Designing a minibinder against a bacterial rhodanese domain-containing protein

Target sequence: MQIKQITPPEAKAALDADPSAVYLDVRTEMEFAMGHPTGAINVPIASPDSATGGMRLNPDFLAVAQKVLPKDRPIFCGCQVGQRSQMAAQVLVQAGYTNVANVQGGFGGARDTTGWKAAGLPVSSEAGDDVSYAGLRKKAGL

Starting binder sequence: QFNPGENSFYYAFAYQVIQDLKKGRYKTAEEAFDRAGLSKEVRSYLRSIMKKDPEKLKREYNKFLQ

Here is the predicted structure of the unmutated complex.
């Protein structure tokens, strides 16, 4: 299954052109709070596991995403460099989402790919209930 | 709707459940499935892949966390 790839400037242009489109930030809550694309919402694909000091797949990812994101909406998955969001995009497509793309280079950029921040695109630290994972979990009834 | 073909997230999640059971985080796989709010169809799929090749499950898990 091929996941559509889009650059941060292309994602910005698409978000501007369609008010229904969503940047889905699948990074941790801490990464989101420290800065994210303006207007993004946060549903982490993985989170820190205090028991091991490592990362752990978020068992609530799909349950929360399905409650807050209609399946026909254009969704641009982004993470820090593009790897986590590629996996998140695959999960959404398997769950019936029909318009999903992965944001190459993510927020922070990769070695060969300019990220959202370095491209000079709008950044926010807004973490209110409408965009934060805590708020979205509550809205999903979790 | 749900396609039970290969899905790397569910393979990785299945491995995480197996590790959770070994570590005692859950007493049963159903506790983990209940936490995740999984549909009957997804649970059936997970039970099936949890019985399959453990090396494949571990490989998919490591891809997510590296």
């Amino acid at each position: 299954m091929q996941i559509k790839q889009i650059t941060p400037p292309e994602a910005k242009a698409a978000l501007d052109a369609d008010p229904s489109a969503v940047y889905l930030d699948v990074r941790t809550e801490m990464e989101f709070a420290m800065g994210h694309p303006t207007g993004a919402i946060n549903v982490p694909i993985a989170s820190p596991d205090s028991a091991t000091g490592g990362m752990r797949l978020n068992p609530d990812f799909l349950a929360v995403a399905q409650k807050v994101l209609p399946k026909d909406r254009p969704i641009f998955c982004g993470c820090q460099v593009g790897q986590r969001s590629q996996m998140a995009a695959q999960v959404l497509v398997q769950a019936g989402y029909t318009n999903v793309a992965n944001v190459q280079g993510g927020f922070g950029g990769a070695r060969d790919t300019t990220g959202w921040k370095a491209a000079g695109l709008p950044v926010s630290s807004e973490a209110g209930d409408d965009v934060s994972y805590a708020g979205l979990r509550k809205k999903a009834g979790l | 709707q749900f396609n039970p073909g290969e899905n790397s997230f569910y393979y990785a999640f299945a491995y995480q459940v197996i590790q959770d059971l070994k570590k005692g985080r859950y007493k049963t796989a159903e506790e983990a499935f209940d936490r995740a709010g999984l549909s009957k169809e997804v649970r059936s799929y997970l039970r099936s892949i949890m019985k399959k090749d453990p090396e494949k499950l571990k490989r998919e898990y490591n891809k997510f966390l590296q």

All structures and outcomes here are computational predictions, and none comes from an assay.

Problem. A candidate carries binder edits F13Y and Q16F in helix 1 and R25K in a loop. In predicted binding, is it an improvement or a regression over the starting design?

Solution. A regression, with no reliable pose to inspect. In the starting design, binder Q16 lies against target R56 and L57 and hydrogen-bonds to the L57 backbone, which a phenylalanine side chain cannot do. Binder F13 grazes target L57, while binder R25 forms a salt bridge with target D49 and rests against target R56 despite their like charges. Any of the edits could be responsible, and the start remains the running best.

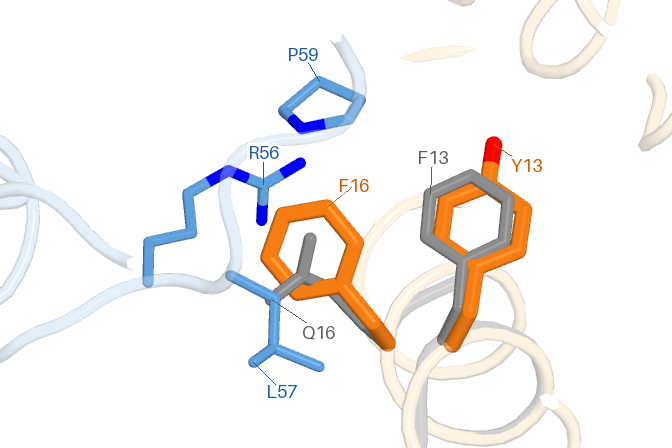
Q16F and F13Y laid onto the earlier pose near target R56, L57 and P59, with old side chains gray, new ones orange and target residues blue. The close-ups each come from a single predicted structure, whose polar contacts are dashed; the description keeps to bonds found in a majority of the models.

Problem. For modelled binding to the target, is the candidate with loop edit N7Q and helix 1 edits Y10F and Q16E an upgrade or a downgrade?

Solution. A downgrade, and its placement is uncertain. Binder N7 only brushes target Q90 and Q94, and binder Y10 has no lasting contact, so suspicion falls on Q16E. Glutamate keeps glutamine's shape but lacks the amide that can donate a hydrogen bond to the target L57 backbone. That explanation is plausible but not isolated.

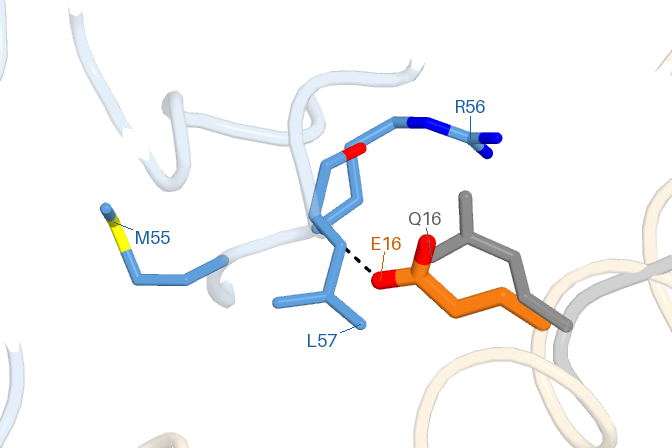
Q16E beside target M55, R56 and L57.

Problem. Say what F9Q in helix 1 and R35N in helix 2 are predicted to do to the interaction with the target.

Solution. They loosen it, leaving no dependable pose. Binder F9 sits against the hydrophobic target residues I45, L57 and V91, a poor setting for polar glutamine. Binder R35 lies on target P59 and forms a salt bridge with target D60, which neutral asparagine cannot reproduce. Either loss could matter.

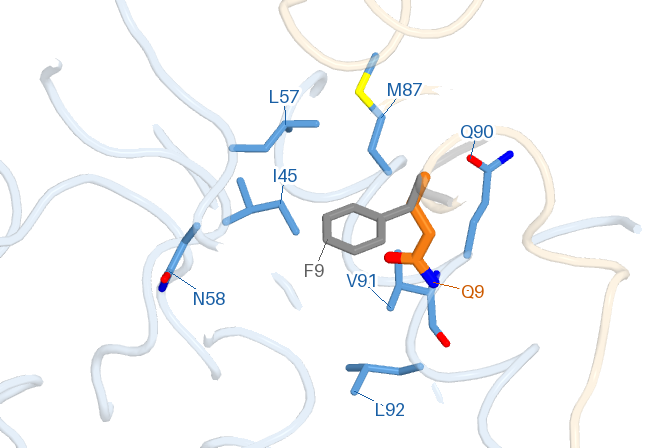
F9Q laid onto the earlier pose among target I45, L57, M87 and V91.

Problem. Is pairing F9S with R25E expected to be harmful or helpful?

Solution. Harmful, apparently, and the binder is again not placed with confidence. Serine is too small and polar to cover the patch under binder F9. Glutamate at binder position 25 might suit target R56, but it would turn the attraction to target D49 into repulsion. The two effects cannot be separated.

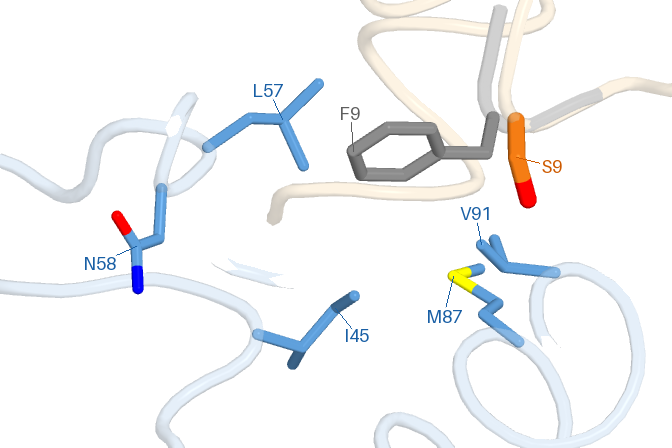
F9S laid onto the earlier pose near target I45, L57, M87 and V91.

Problem. In computed binding, is the loop edit G37L an improvement or a regression over the running best?

Solution. A large improvement. Binder G37 has no side chain and no steady contact, whereas leucine settles against L62 and A63 on a target helix. Binder R35 also stops sitting close to the like-charged target R137. This edit stands alone, so it earns the credit, probably by burying more hydrophobic surface. G37L is carried forward in the new running best.

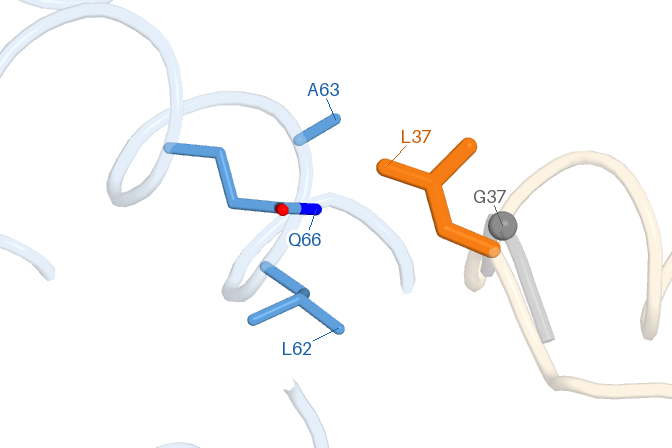
G37L beside target L62, A63 and Q66, with the old binder laid onto the new pose.

Problem. A candidate adds S8A and F13Y in helix 1 and V42E in helix 3. For predicted binding, is it an upgrade or a downgrade?

Solution. An upgrade. Binder F13 now lies on target L57, and tyrosine keeps that contact while reaching target P59, whose ring is a good partner for aromatic side chains. Binder A8 skims target Q90 as well as the M87 that serine skimmed, and alanine generally favors a helix. Binder position 42 only grazes target Q94 either way.

F13Y makes the clearest new contact, though the credit cannot be divided. Its presence here also shows that it need not have caused the first candidate's decline. All three edits join the running best.

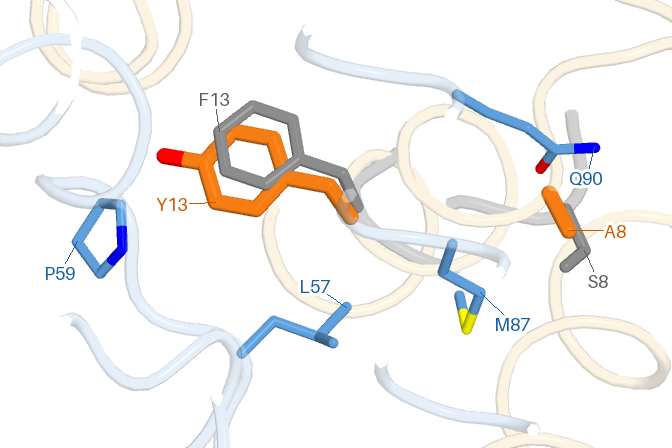
F13Y and S8A near target L57, P59, M87 and Q90.

Problem. Say what loop edit N3F and helix 4 edits K63L and F64Y do to the modelled interaction.

Solution. They loosen it. Binder F64 nestles against target A46, L57, R84 and M87. Tyrosine keeps only M87 of these and turns to target Q90, making a hydrogen bond there, while binder L65 picks up target R56 and L57. Binder position 3 still just brushes target Q94, and position 63 stays off the interface. The new bond may be poor compensation for leaving a largely hydrophobic site, and the edits are dropped.

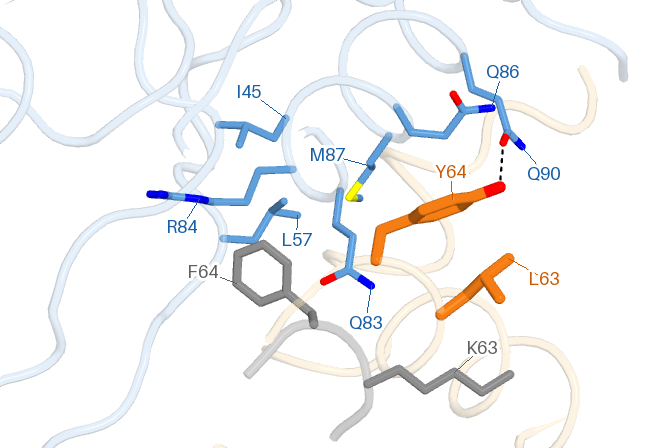
F64Y and K63L with target L57, R84, M87 and Q90.

Problem. Is D20K, in helix 1, predicted to be harmful or helpful?

Solution. Very harmful, apparently, and no convincing pose remains. Binder D20 forms a salt bridge with target R56. Lysine removes that attraction and would bring a positive charge up to the arginine, which binder R25 already approaches. The edit is responsible by itself, although lost attraction and added repulsion cannot be told apart.

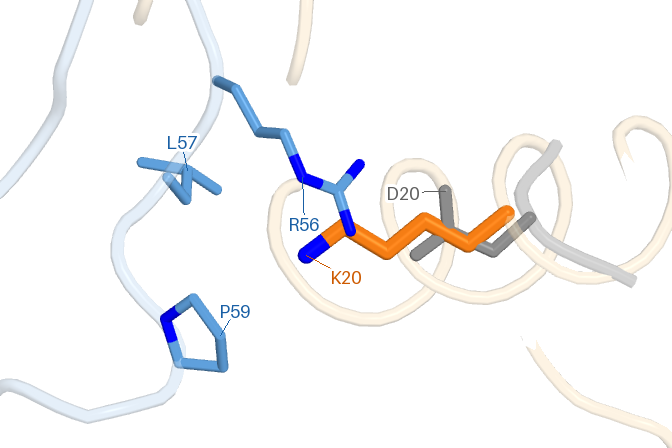
D20K laid onto the earlier pose near target R56, L57 and P59.

Problem. In expected binding, is Y10L in helix 1 with L65Q in helix 4 an improvement or a regression over the running best?

Solution. An improvement. Binder L65 rests on target M55, and glutamine keeps that contact while adding a hydrogen bond to the M55 backbone. Binder F64 gains contact with the same methionine, while binder Y61 loses its own bond to that backbone. Binder Y10 has come to lie on target V91, a contact that leucine gives up.

Glutamine may suit this strand because it can both pack and hydrogen-bond, but with gains and losses mixed, neither edit can claim the result. Both enter the running best.

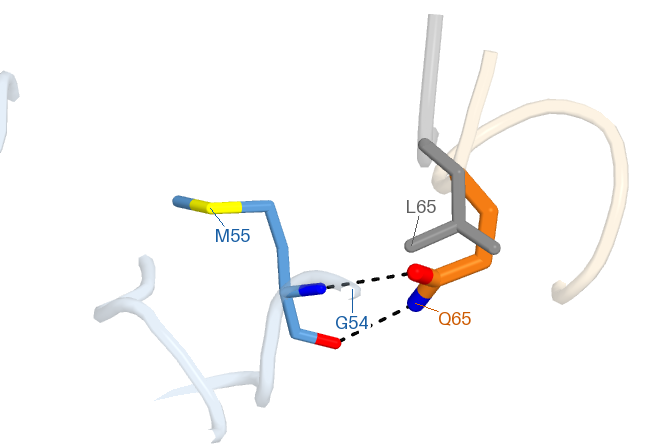
L65Q beside target G54 and M55.

Problem. For computed binding, is the candidate with A8F and Y13K, both in helix 1, an upgrade or a downgrade?

Solution. A steep downgrade, without a trustworthy pose. Lysine replaces the ring that covers target L57 and P59 with a flexible, charged chain. Phenylalanine adds bulk where binder A8 lightly touches target M87 and Q90, and may not fit. Either edit could unseat the helix.

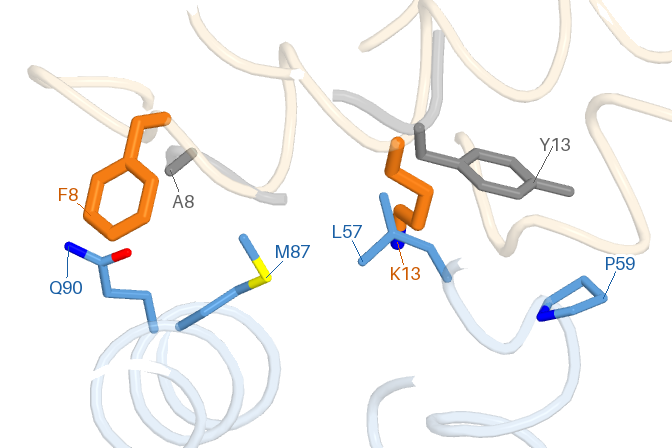
A8F and Y13K laid onto the earlier pose near target L57, P59, M87 and Q90.

Problem. Say what F9L is predicted to do to the interaction.

Solution. It loosens the interaction greatly. In the running best, binder F9 spans target I45, L57, M87 and V91. Leucine holds on to the others but loses V91. Since nothing else is edited, hydrophobic character alone seems insufficient here, and the site probably needs the reach and flat face of the phenyl ring.

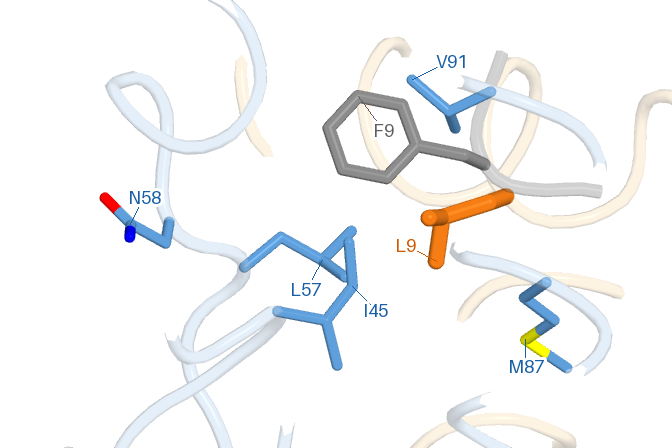
F9L among target I45, L57, M87 and V91.

Problem. Is loop edit E6F, together with F9Y and Q16D in helix 1, harmful or helpful to modelled binding?

Solution. Very harmful, apparently. Binder E6 hydrogen-bonds to the target M1 backbone and, through its own backbone, to target Q90; phenylalanine trades these bonds for packing on target V91 and Q94. Binder Y9 loses target I45. Binder D16 keeps a bond to the target L57 backbone but no longer packs on R56 or L57.

Elsewhere, binder Y13 leaves target L57 and P59, binder L37 leaves target L62, and binder R35 nears target R137 again. Binder Y61 regains its bond to target M55, but the widespread losses suggest a shifted binder, with no single edit clearly to blame.

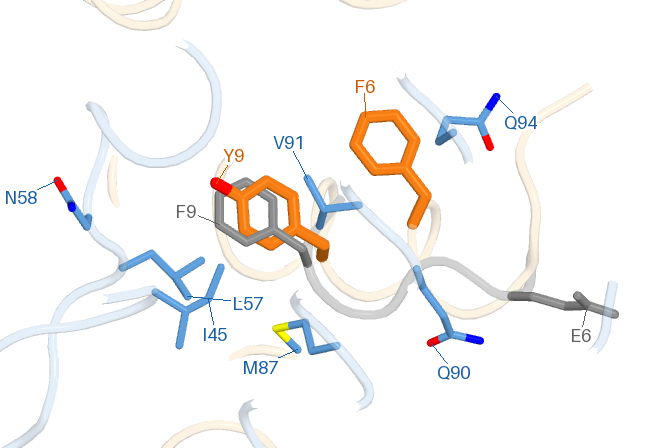
F9Y and E6F with target I45, L57, M87, V91 and Q94.

Problem. A candidate carries I18L in helix 1, E42T in helix 3 and Q65L in helix 4. In predicted binding, is it an improvement or a regression?

Solution. A large regression. Leucine at binder position 65 still touches target M55 but cannot keep glutamine's hydrogen bond to its backbone. Binder T42 loses glutamate's faint contact with target Q94, binder N7 gains a hydrogen bond there, and position 18 stays out of contact. The result fits a useful role for binder Q65, though these small contact changes do not fully explain so large a drop.

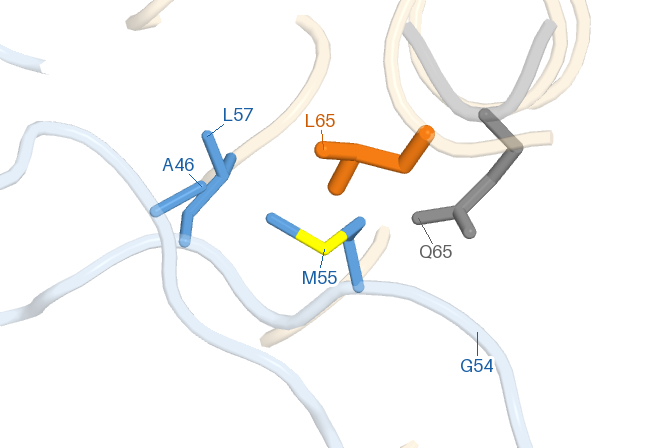
Q65L near target A46, G54, M55 and L57.

Problem. For expected binding, is the candidate with Y13F, E42N and F64I an upgrade or a downgrade?

Solution. A severe downgrade, with no credible pose. Binder F64 covers target A46, M55, L57 and M87, which the smaller, branched isoleucine may be unable to span. Y13F restores a residue that did not reach target P59 earlier, and E42N alters a marginal contact with target Q94. The lost ring at position 64 is a reasonable suspect, but it is not tested alone.

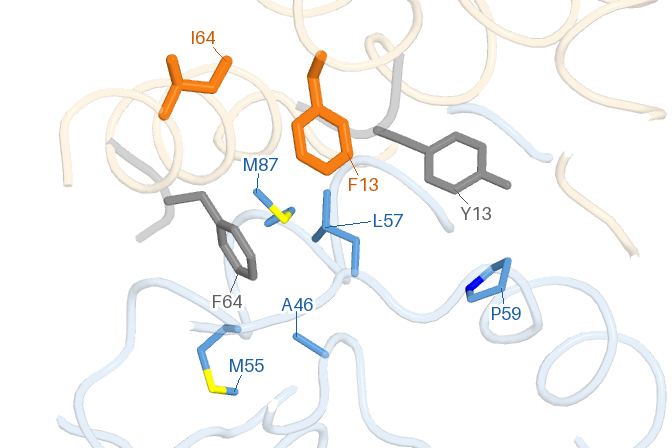
F64I and Y13F laid onto the earlier pose near target A46, M55, L57, P59 and M87.

Problem. Say what N3A, in the loop at the binder's N-terminus, does to the computed interaction.

Solution. Nothing notable; the interaction holds. Binder N3 only grazes target M1 and Q94, and alanine keeps the light touch on Q94. This side chain seems to contribute little, and the running best retains N3.

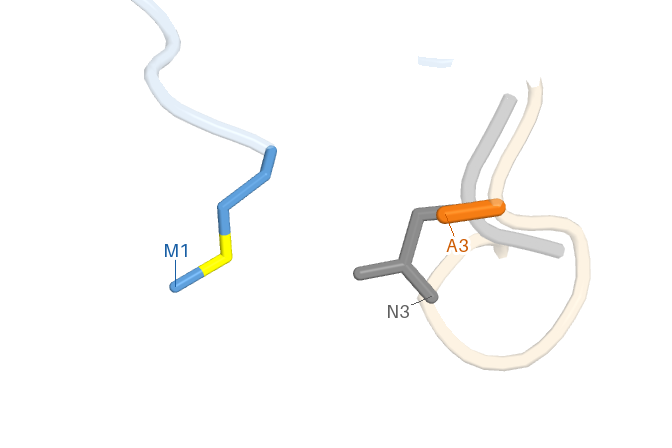
N3A beside target M1.

Problem. Is the combination of F9P, F64Y and Q65F predicted to be harmful or helpful?

Solution. Very harmful, apparently. Binder P9 touches target M87, Q90 and V91 but abandons I45 and L57, and proline may also distort helix 1. Binder Y64 retains only target M87, echoing its earlier retreat. Binder F65 spreads over target A46, M55 and L57 but gives up the backbone hydrogen bond.

Binder E6 also loses its bond to target Q90, while binder R25 pairs with target D49 and binder Y61 bonds to the target M55 backbone. These gains probably cannot offset replacing both central phenylalanines.

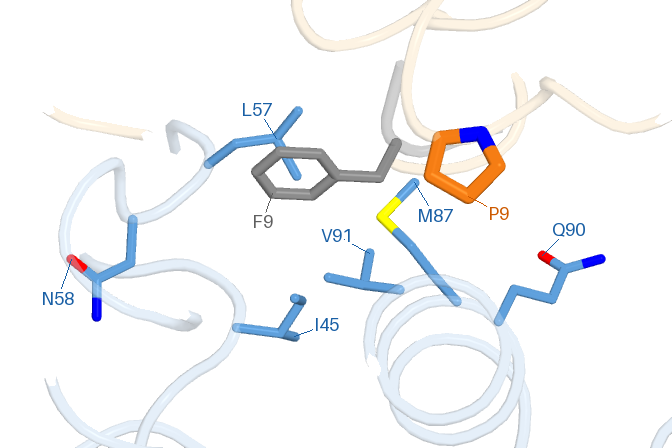
F9P among target I45, L57, M87, Q90 and V91.

Problem. In modelled binding, is Q16F with R35K an improvement or a regression over the running best?

Solution. A large regression, and the pose is unresolved. Phenylalanine again removes the side chain that bonds to the target L57 backbone. Lysine keeps the charge of binder R35 but may not reproduce its packing on target P59 or its salt bridge with target D60. Every candidate that replaces binder Q16 fares worse, though each carries other edits too.

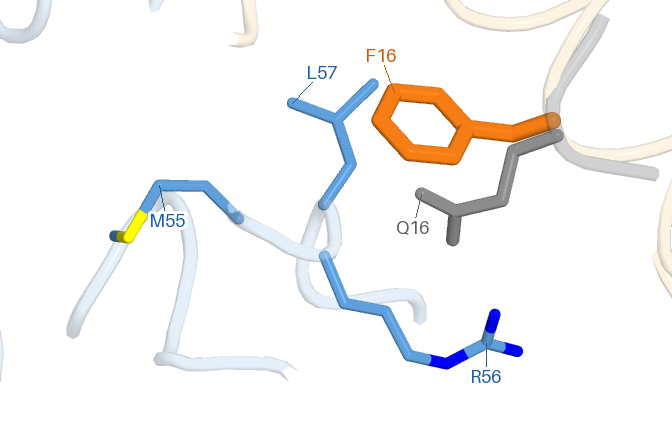
Q16F laid onto the earlier pose beside target M55, R56 and L57.

The best design overall carries S8A, Y10L, F13Y, G37L, V42E and L65Q. It is predicted to bind far better than the start, and its interface is modelled with confidence.

Final binder sequence: QFNPGENAFLYAYAYQVIQDLKKGRYKTAEEAFDRALLSKEERSYLRSIMKKDPEKLKREYNKFQQ

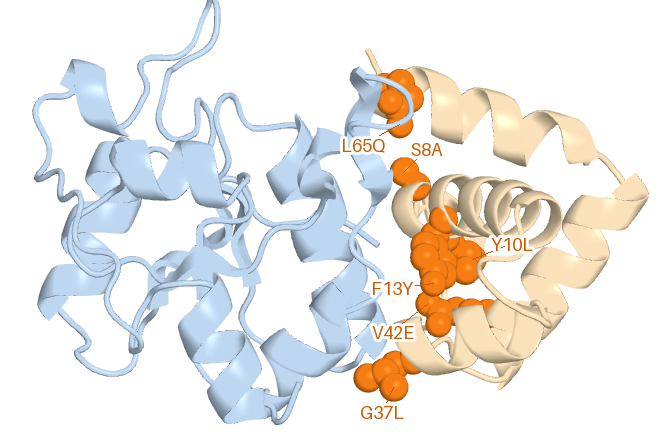
The final complex, with the target pale blue, the binder pale orange and side chains that differ from the start as orange spheres.

The predictions favor a hydrophobic center around target L57 and M87, covered by phenylalanines at binder positions 9 and 64. They also favor leucine at binder position 37 against target L62 and A63, and tyrosine at position 13 over target L57 and P59. Around this center, they favor binder D20 paired with target R56, binder R35 paired with target D60, and binder Q16, Q65 and E6 bonding to the backbones of target L57, M55 and M1, respectively. The evidence is firmest for binder F9, D20 and L37, where single edits isolate the effect, while position 3 appears tolerant of alanine.

The predictions argue against shrinking either central ring or adding a hydroxyl to it, placing a positive charge at binder position 20, and giving up the glutamines that bond to the target's backbone.